Mutating a nanobody against the inner membrane protein DUF1819

The target was the inner membrane protein DUF1819, and the sequence used may cover just one domain of it. The site was a mostly helical patch with adjoining loops, where lysines and glutamates lie among hydrophobic side chains. The binder was a 117-residue nanobody. Nothing was tested at the bench, so all structures and binding effects here are model predictions.

Target sequence: MQNLEYSAGAVSKGFWFQEFKKYTEMIKIGKTEGEIRELQERENILMASSPSYGKRIISEISKRRKVLSKEIVKLFFDLDISNQKLINLLGIMITDRLFFEYIYEVYRENIILGTKDFEDSSTRIFFKNKSEQSKKVAGFTEQTKKRLGTAYKTYLKEANLLEEENGILIYHKPIMDLQLEAEMKKPSFYSYFKALTGVA

Starting nanobody: QVQLQESGGGLVQPGGSLRLSCAASGSISRIIIMGWYRQAPGKQREPVAISFLTGPTSYAEPVKGRFTISRDNAQNKVYLQMNSLKPEDTAVYYCWLLGTGGPPGSWGQGTQVTVSS

Structure prediction before any mutation:
């Protein structure tokens, strides 16, 4: 992971898969980021509930797209929905160090161990350990850590890595497309591939 | 420069149906985004239904389940089927299309839909 600072930004950022997909389609057909921002500002093409919310969505989706390789973006519309959601999740993991480490230290570890049920205690332990390692995270309020935990859980559910059955959350491994897997095994993405699959 | 022509508006009773049509002409090479917007008296123009080439179609919450957007790609036509119409649906309806070539998206001139007993 790069020199990113830990951030609590996830508390205000949705998974925004439909918006990511629409944005990516516009990029693929040759629209610039500036043109897409103008279309959203003038025409509300994402149907956001307010102008400020729409601006926030565009800003975040732009960051997620920028960290993805041309090869991954080129594959996007050839993949099934589950794999498209994994690409969106990859964009979040690359741009949010604390969330990436949550995936690596909580999700990955439970996949390796064969754990069935997600427990909120795993999240509390994560923040306890991270607070001991980072003054930034130690400075988060308990309310902020709780909201982050809720956001991370939502990201995992939206990406089909957690599934709710009878009030219980169940861990799932991704079924990764071979072309996406090949791109994620490249050096610049390999740590994210390990995080999602549990390989050593 | 793309020219759009809407048709199919009119007066209808509550619970009725209308089908709006939009024909695109001019130098558009391929329609990528197509939509219907509406403007009620005293309100801002708002999106009603927007269809992206490969993504799912989006509908405004008040019309979800009642309105359906569709397209005829060969003829560059877009349709809005409006069922179970309510007085709140009264507005001028505008077609909006964005293609891969040429300038920013094009607007039609609008067609009046009035839902009244």
């Amino acid at each position: 992971m790069q020199n990113l600072e830990y951030s609590a930004g996830a508390v205000s950022k949705g998974f925004w898969f439909q918006e990511f997909k629409k944005y990516t389609e516009m990029i693929k057909i040759g629209k610039t980021e500036g043109e897409i921002r103008e279309l959203q500002e003038r025409e509300n093409i994402l149907m956001a509930s307010s102008p400020s919310y729409g601006k926030r969505i565009i800003s975040e989706i732009s960051k997620r797209r920028k960290v993805l390789s041309k090869e991954i973006v080129k594959l996007f519309f050839d993949l099934d929905i589950s794999n498209q959601k994994l690409i969106n999740l990859l964009g979040i993991m690359i741009t949010d160090r604390l969330f990436f480490e949550y995936i690596y230290e909580v999700y990955r570890e439970n996949i390796i161990l064969g754990t069935k049920d997600f427990e909120d205690s795993s999240t509390r332990i994560f923040f306890k350990n991270k607070s001991e390692q980072s003054k930034k995270v130690a400075g988060f309020t308990e309310q902020t850590k709780k909201r982050l935990g809720t956001a991370y859980k939502t990201y995992l559910k939206e990406a089909n890595l957690l599934e709710e059955e009878n009030g219980i959350l169940i861990y799932h491994k991704p079924i990764m497309d071979l072309q996406l897997e090949a791109e994620m095994k490249k050096p610049s993405f390999y740590s994210y591939f390990k995080a999602l699959t549990g390989v050593a | 420069q793309v020219q759009l022509q809407e048709s199919g508006g009119g007066l209808v009773q509550p619970g009725g149906s209308l089908r709006l049509s939009c024909a695109a002409s001019g130098s558009i090479s391929r329609i990528i985004i197509m939509g219907w917007y509406r403007q009620a008296p005293g309100k801002q123009r708002e999106p009603v239904a927007i269809s992206f080439l490969t993504g799912p179609t989006s509908y405004a919450e008040p019309v979800k389940g009642r309105f359906t957007i569709s397209r005829d790609n060969a003829q560059n036509k877009v349709y809005l089927q409006m069922n179970s119409l309510k007085p709140e649906d009264t507005a001028v309806y505008y077609c909006w299309l964005l293609g891969t070539g040429g300038p920013p998206g094009s607007w039609g001139q609008g067609t009046q839909v009035t839902v009244s007993s």

Numbering runs sequentially along each chain, with no antibody scheme. At the start, the nanobody's CDR2 lay against target Gln18, Lys22, Glu25 and Met26, its CDR1 touched Met26 and Ile29, its CDR3 reached Lys31 and Leu39, and its framework met Glu43 and Met47. Each mutant was built on the best design so far, which I call the baseline.

S58G, in CDR2, left predicted binding about the same. Ser58 had hydrogen-bonded to target Lys22 and packed against Met47, whereas glycine only grazed Met47. The serine's contacts therefore seemed dispensable, but the baseline was kept.

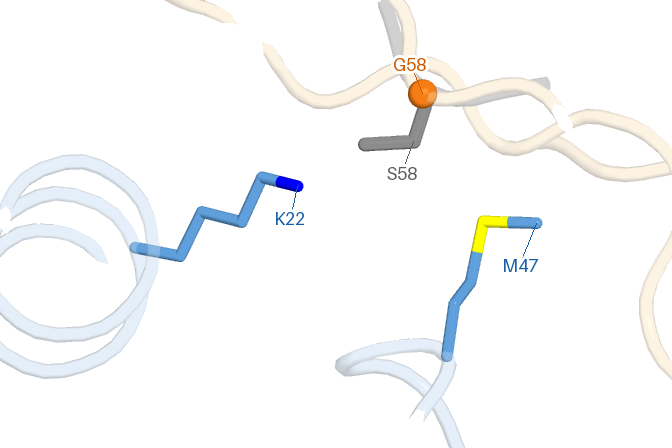
S58G beside target Lys22 and Met47, with the old side chain gray, the new one orange and target residues blue. Only one of the repeated predictions is pictured each time, with dashes for its possible hydrogen bonds; the text follows the consensus of the predictions, so the two can differ.

F52R/L98Q came out far behind in the prediction. Phe52 in CDR2 had rested on target Lys22, Glu25 and Met26, and Leu98 in CDR3 on Lys31. The mutant had no reliable pose to inspect. Both mutations put polar groups where hydrophobic ones had packed, so either could have been responsible.

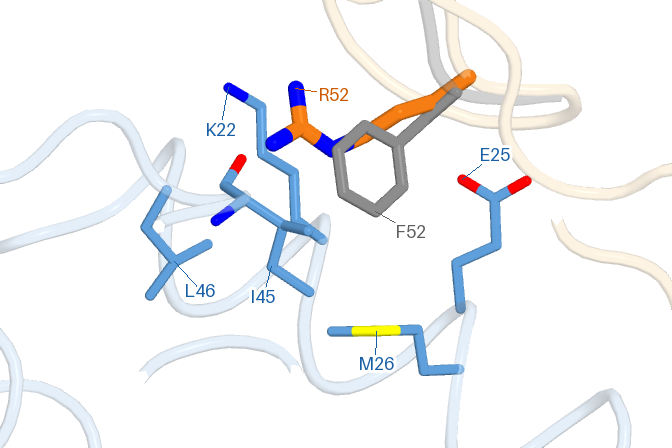
F52R laid onto the baseline pose, near target Lys22, Glu25 and Met26.

With I50T/S58L/Y59F, all in CDR2, the modelled interface deteriorated. Thr50 traded isoleucine's packing on target Ile45 for a hydrogen bond to its backbone. Leu58 packed against Lys22, Leu46 and Met47 without serine's hydrogen bond, while position 59 remained peripheral. Contacts elsewhere were reshuffled too, leaving no single culprit.

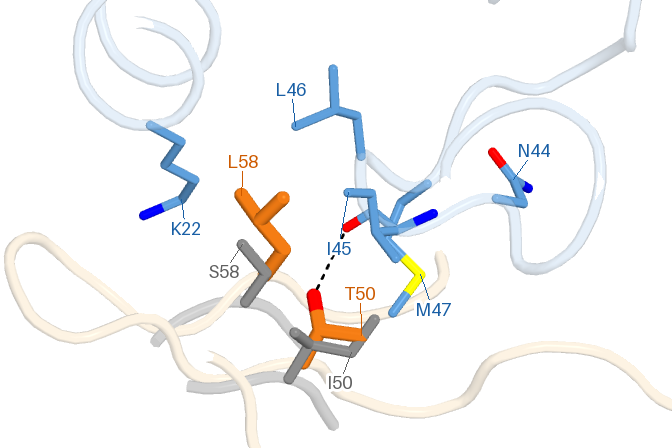
S58L and I50T with target Lys22, Ile45, Leu46 and Met47.

G55K/G99H was predicted to bind much more weakly. Gly55 in CDR2 had only brushed target Lys21 and Glu25, and Gly99 in CDR3 had brushed Lys31. No dependable pose emerged. Crowding or charge repulsion near those lysines is plausible, as is a change in loop shape.

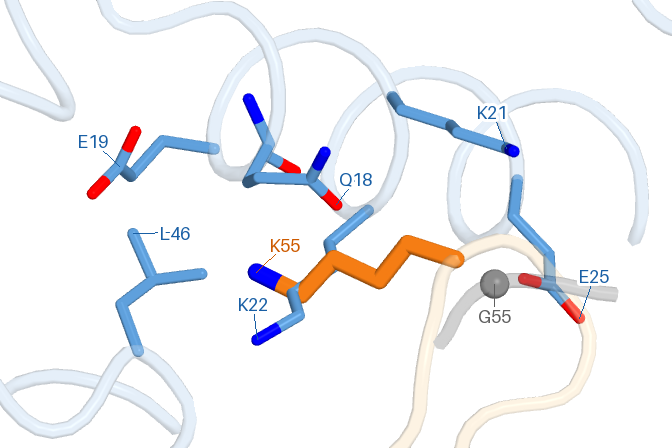
G55K laid onto the baseline pose, near target Lys21, Lys22 and Glu25.

I33V/L53S/L98E was expected to reduce affinity sharply, and the model could not place it with confidence. Ile33 in CDR1 had packed on target Met26, and Leu53 in CDR2 had bonded to Glu25 through its backbone. Glu98 might seem a natural partner for target Lys31, but a charge may be costly where leucine had packed.

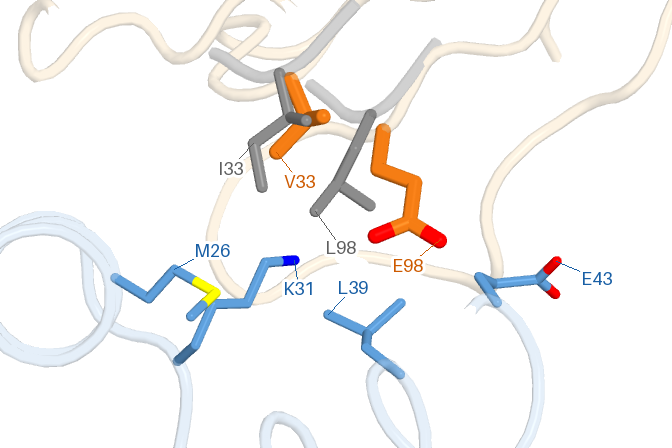
L98E and I33V laid onto the baseline pose, with target Met26, Lys31, Leu39 and Glu43.

T54Y/S58I/L98E was also predicted to be very harmful. Thr54 in CDR2 had hydrogen-bonded to target Glu25 through both backbone and side chain, and had touched Phe77. With no trustworthy pose, the effect of tyrosine could not be separated from that of the branched Ile58 or the recurring Glu98.

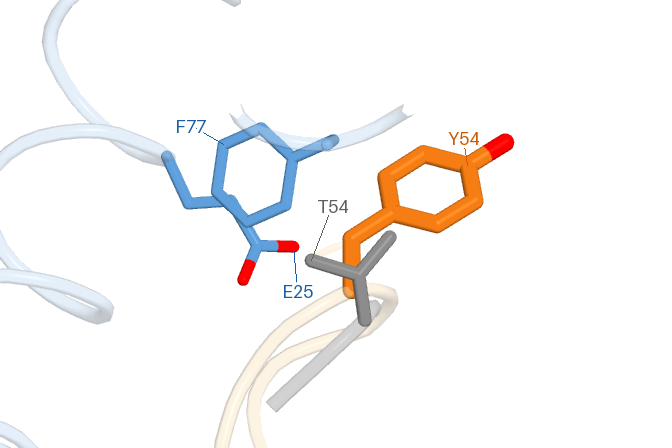
T54Y laid onto the baseline pose, beside target Glu25 and Phe77.

P56A/S58K/Y59L, confined to CDR2, fell far behind in the prediction. Pro56 had packed on target Gln18, and Tyr59 had skimmed Met47. Losing proline may have loosened the loop, and Lys58 would have put a positive charge near target Lys22, but the pose was too uncertain to confirm either idea.

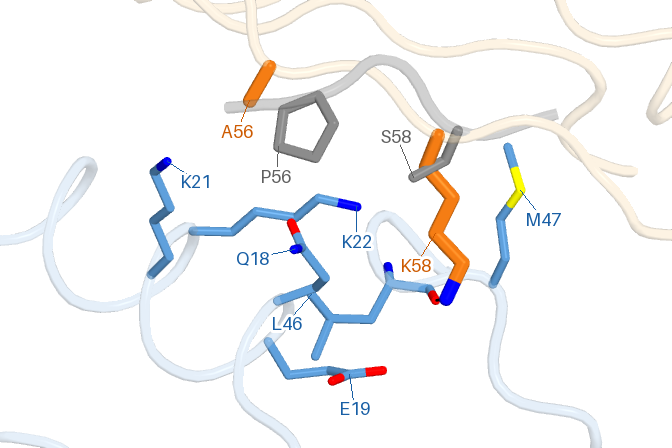
S58K and P56A with target Gln18, Lys22 and Met47.

With I32F/F52W/L98F, the modelled interface improved. Trp52 kept the contacts with target Lys22, Glu25 and Met26 and also reached Ile45. Phe98 spread beyond Lys31 to Met26, Ile29 and Leu39, and the nanobody's framework Arg45 gained a salt bridge to target Glu43. In CDR1, Phe32 lost isoleucine's contact with target Ile29 and found no steady replacement. Fuller hydrophobic packing at 52 and 98 was the likely benefit, though neither was tested alone. This became the baseline.

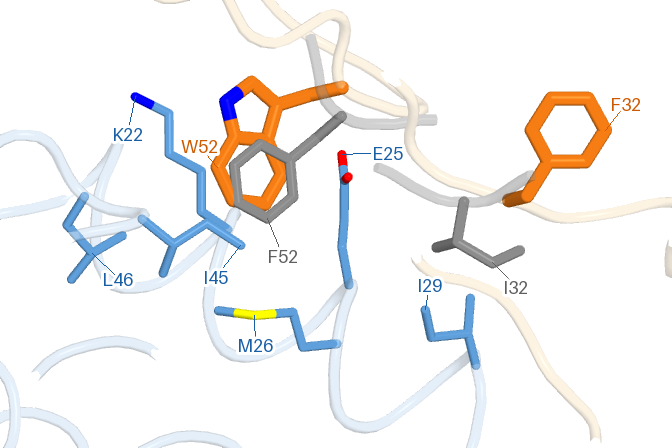
F52W and I32F with target Lys22, Glu25, Met26, Ile29 and Ile45.

W52Y/L53Y/S58I was predicted to weaken binding greatly and gave no credible pose. It replaced the tryptophan spanning target Met26 and Ile45, along with the leucine against Glu25 and the serine bonded to Lys22. Keeping an aromatic ring at 52 was not enough in this combination.

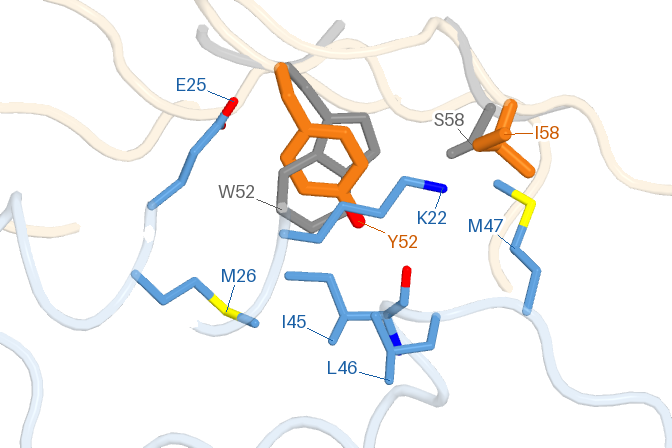
W52Y and S58I laid onto the baseline pose, near target Lys22, Met26, Ile45 and Met47.

G55A on its own was expected to enhance affinity. Where glycine had hardly reached target Lys21, alanine packed against Lys21 and Lys22 and made a backbone hydrogen bond to Glu25. A methyl group can rest on the hydrocarbon stems of lysines, and it may also have steadied the loop. The mutation was carried forward.

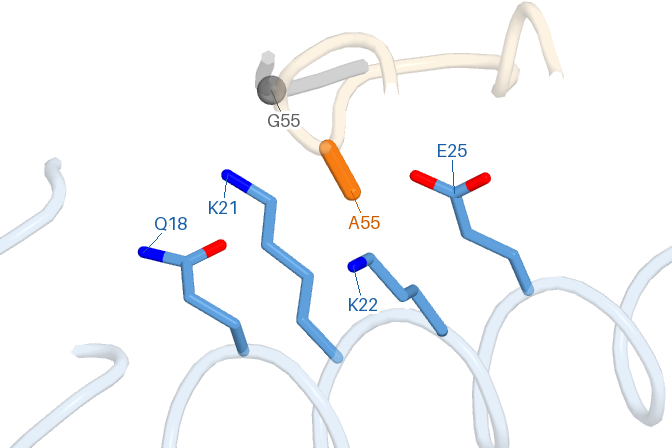
G55A with target Lys21, Lys22 and Glu25.

L53K/G102D came out behind in the prediction. Lys53 kept the backbone bond to target Glu25 but lost leucine's packing there and formed no salt bridge. In CDR3, Asp102 gained a backbone bond to target Lys31, again without a salt bridge. Apparently, complementary charges that did not pair were poor compensation for lost packing.

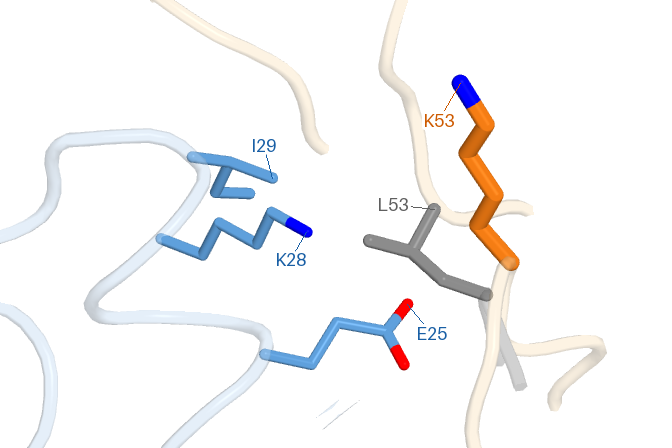
L53K with target Glu25, Lys28 and Ile29.

T54E/G99L/T100A was predicted to be harmless, with no clear gain. Glu54 lost threonine's side-chain bond to target Glu25 but kept the backbone bond, packed on Glu25 and Phe77, and formed a salt bridge with Lys28. In CDR3, Leu99 lost the backbone bond that Gly99 had by then made to target Lys31, and Ala100 largely withdrew from Ile29. Gains and losses may have cancelled, and the baseline stood.

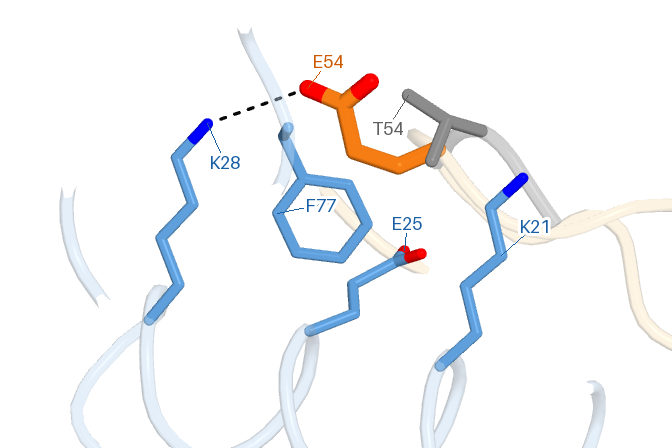
T54E with target Glu25, Lys28 and Phe77.

A55V/S58G was predicted to bind more weakly. Val55 still packed on target Lys21 and Lys22 but lost the backbone bond to Glu25, and the neighboring Pro56 left target Gln18. Gly58 again gave up serine's contacts. Since S58G alone had been neutral earlier, suspicion fell on the branched valine, which may have displaced the loop.

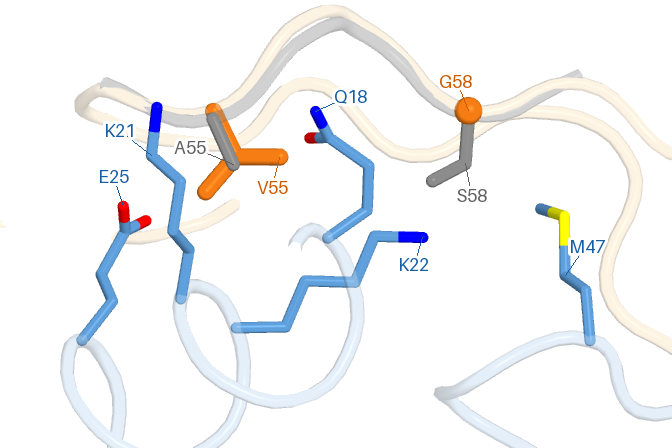
A55V and S58G with target Lys21, Lys22, Glu25 and Met47.

F98L/P103V, both in CDR3, came out ahead in the prediction. The restored Leu98 held target Met26, Lys31 and Leu39, though not Ile29. Pro103 had merely grazed target Lys31, whereas valine packed against Glu35, Glu38 and Leu39, and the adjacent Pro104 now reached Glu43. The loop seemed to settle more broadly on the target, although the two mutations were not separated. Both entered the baseline.

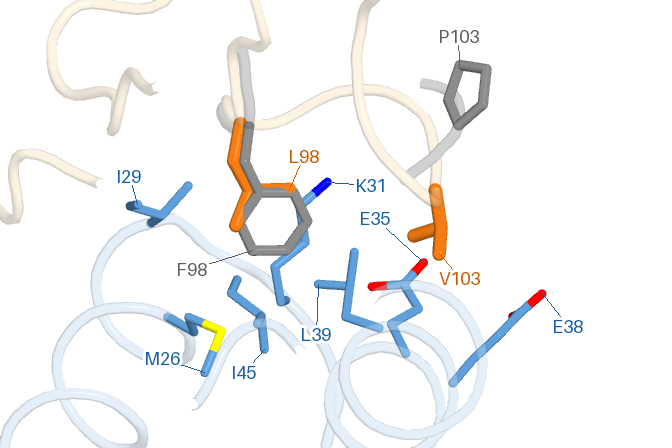
F98L and P103V with target Met26, Lys31, Glu35, Glu38 and Leu39.

The modelled interface deteriorated badly with I31L/W52S/G102Q. The nanobody's Ile31 in CDR1 had packed on target Lys28 and Ile29, Trp52 had covered the patch around Met26, and Gly102 had bonded to the target's Lys31 through its backbone. None of the replacements held a steady contact. The pose shifted, and the nanobody's Thr54 and Ala55 lost hydrogen bonds to Glu25. Removing the large ring was the likeliest cause.

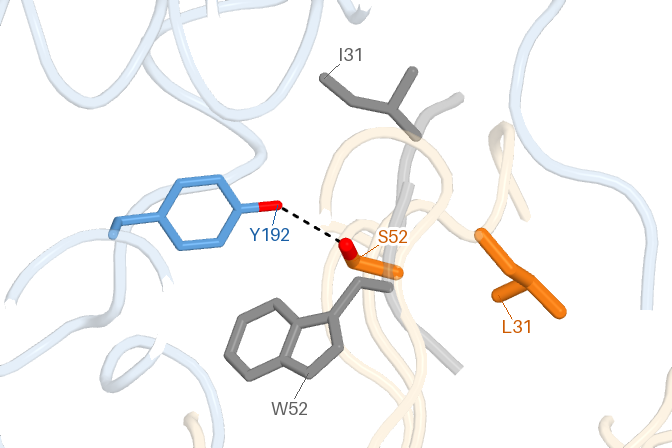
W52S and I31L, with the baseline nanobody laid onto the new pose near target Tyr192.

I33P/P56R/Y59L was expected to reduce affinity greatly, and its pose was unresolved. Ile33 had by now been packing on target Ile29, and Pro56 on Gln18, with Tyr59 still marginal. Adding one proline and removing another could have distorted both loops, and Arg56 would have sat near target Lys21.

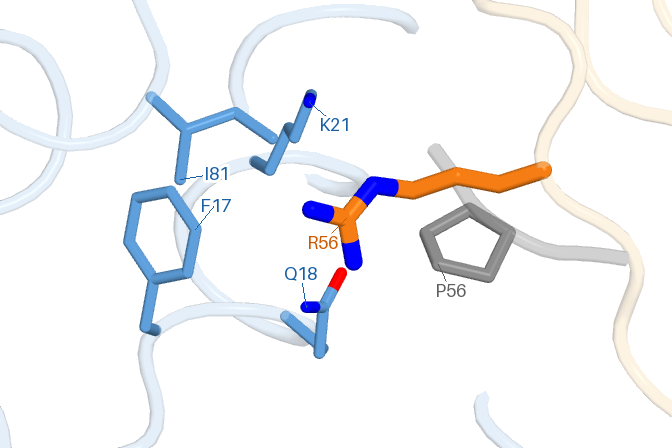
P56R laid onto the baseline pose, near target Phe17, Gln18 and Lys21.

L53Q/A55Q was predicted to be harmful. Gln53 kept its backbone bond to target Glu25 but lost the packing. Gln55 still lay on Lys21 and Lys22, and bonded to Glu25 through its side chain instead of its backbone. The nanobody's Ile31, Pro56 and Pro104 each lost contact while Ile33 and Thr54 gained some, suggesting a less favorable seating. The baseline was retained.

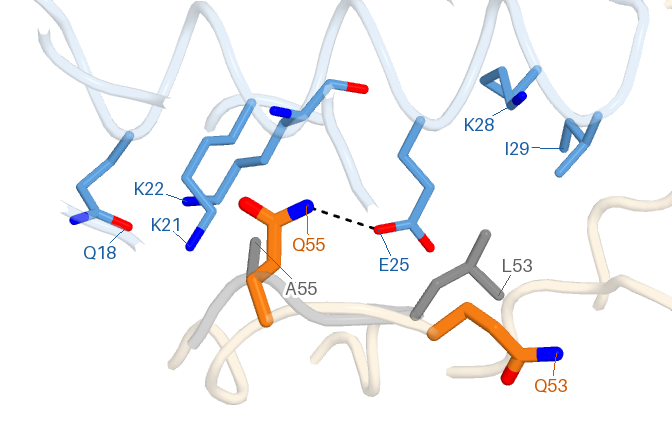
A55Q and L53Q with target Lys21, Lys22, Glu25 and Lys28.

The best design overall was the F98L/P103V mutant, which differed from the start by I32F/F52W/G55A/P103V, position 98 having returned to leucine. It came out far ahead of the start in the prediction, with a confidently modelled interface.

Final nanobody: QVQLQESGGGLVQPGGSLRLSCAASGSISRIFIMGWYRQAPGKQREPVAISWLTAPTSYAEPVKGRFTISRDNAQNKVYLQMNSLKPEDTAVYYCWLLGTGGVPGSWGQGTQVTVSS

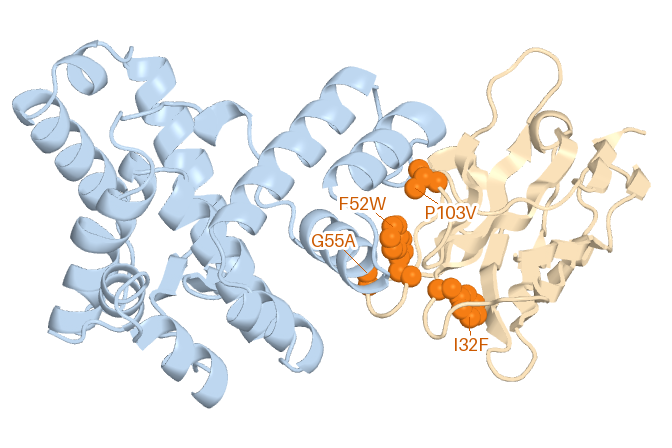
The final complex, with the target pale blue, the nanobody pale orange and the side chains that differ from the start as orange spheres.

Against this target, the predictions favored hydrophobic packing supported by backbone hydrogen bonds. In CDR2, that meant tryptophan at 52 over target Met26 and Ile45, a small alanine at 55 against Lys21 and Lys22, and a backbone at 53 to 55 positioned to bond with Glu25, with Leu53 and Pro56 retained. In CDR3, it meant leucine or phenylalanine at 98, valine at 103 near target Leu39, and glycines whose backbones could reach Lys31. Ile31 and Ile33 of the nanobody covered target Ile29, while framework Tyr37, Pro47 and Trp107 held the stretch from Glu43 to Met47. Position 54 accepted glutamate in one combination, and 58 accepted glycine alone.

The predictions disfavored designs with polar or charged residues at 52, 53 or 98, anything larger than alanine at 55, bulky residues at 58, or no proline at 56. Those warnings came from combined mutations, so they are less certain for any one position than the computed gain from G55A.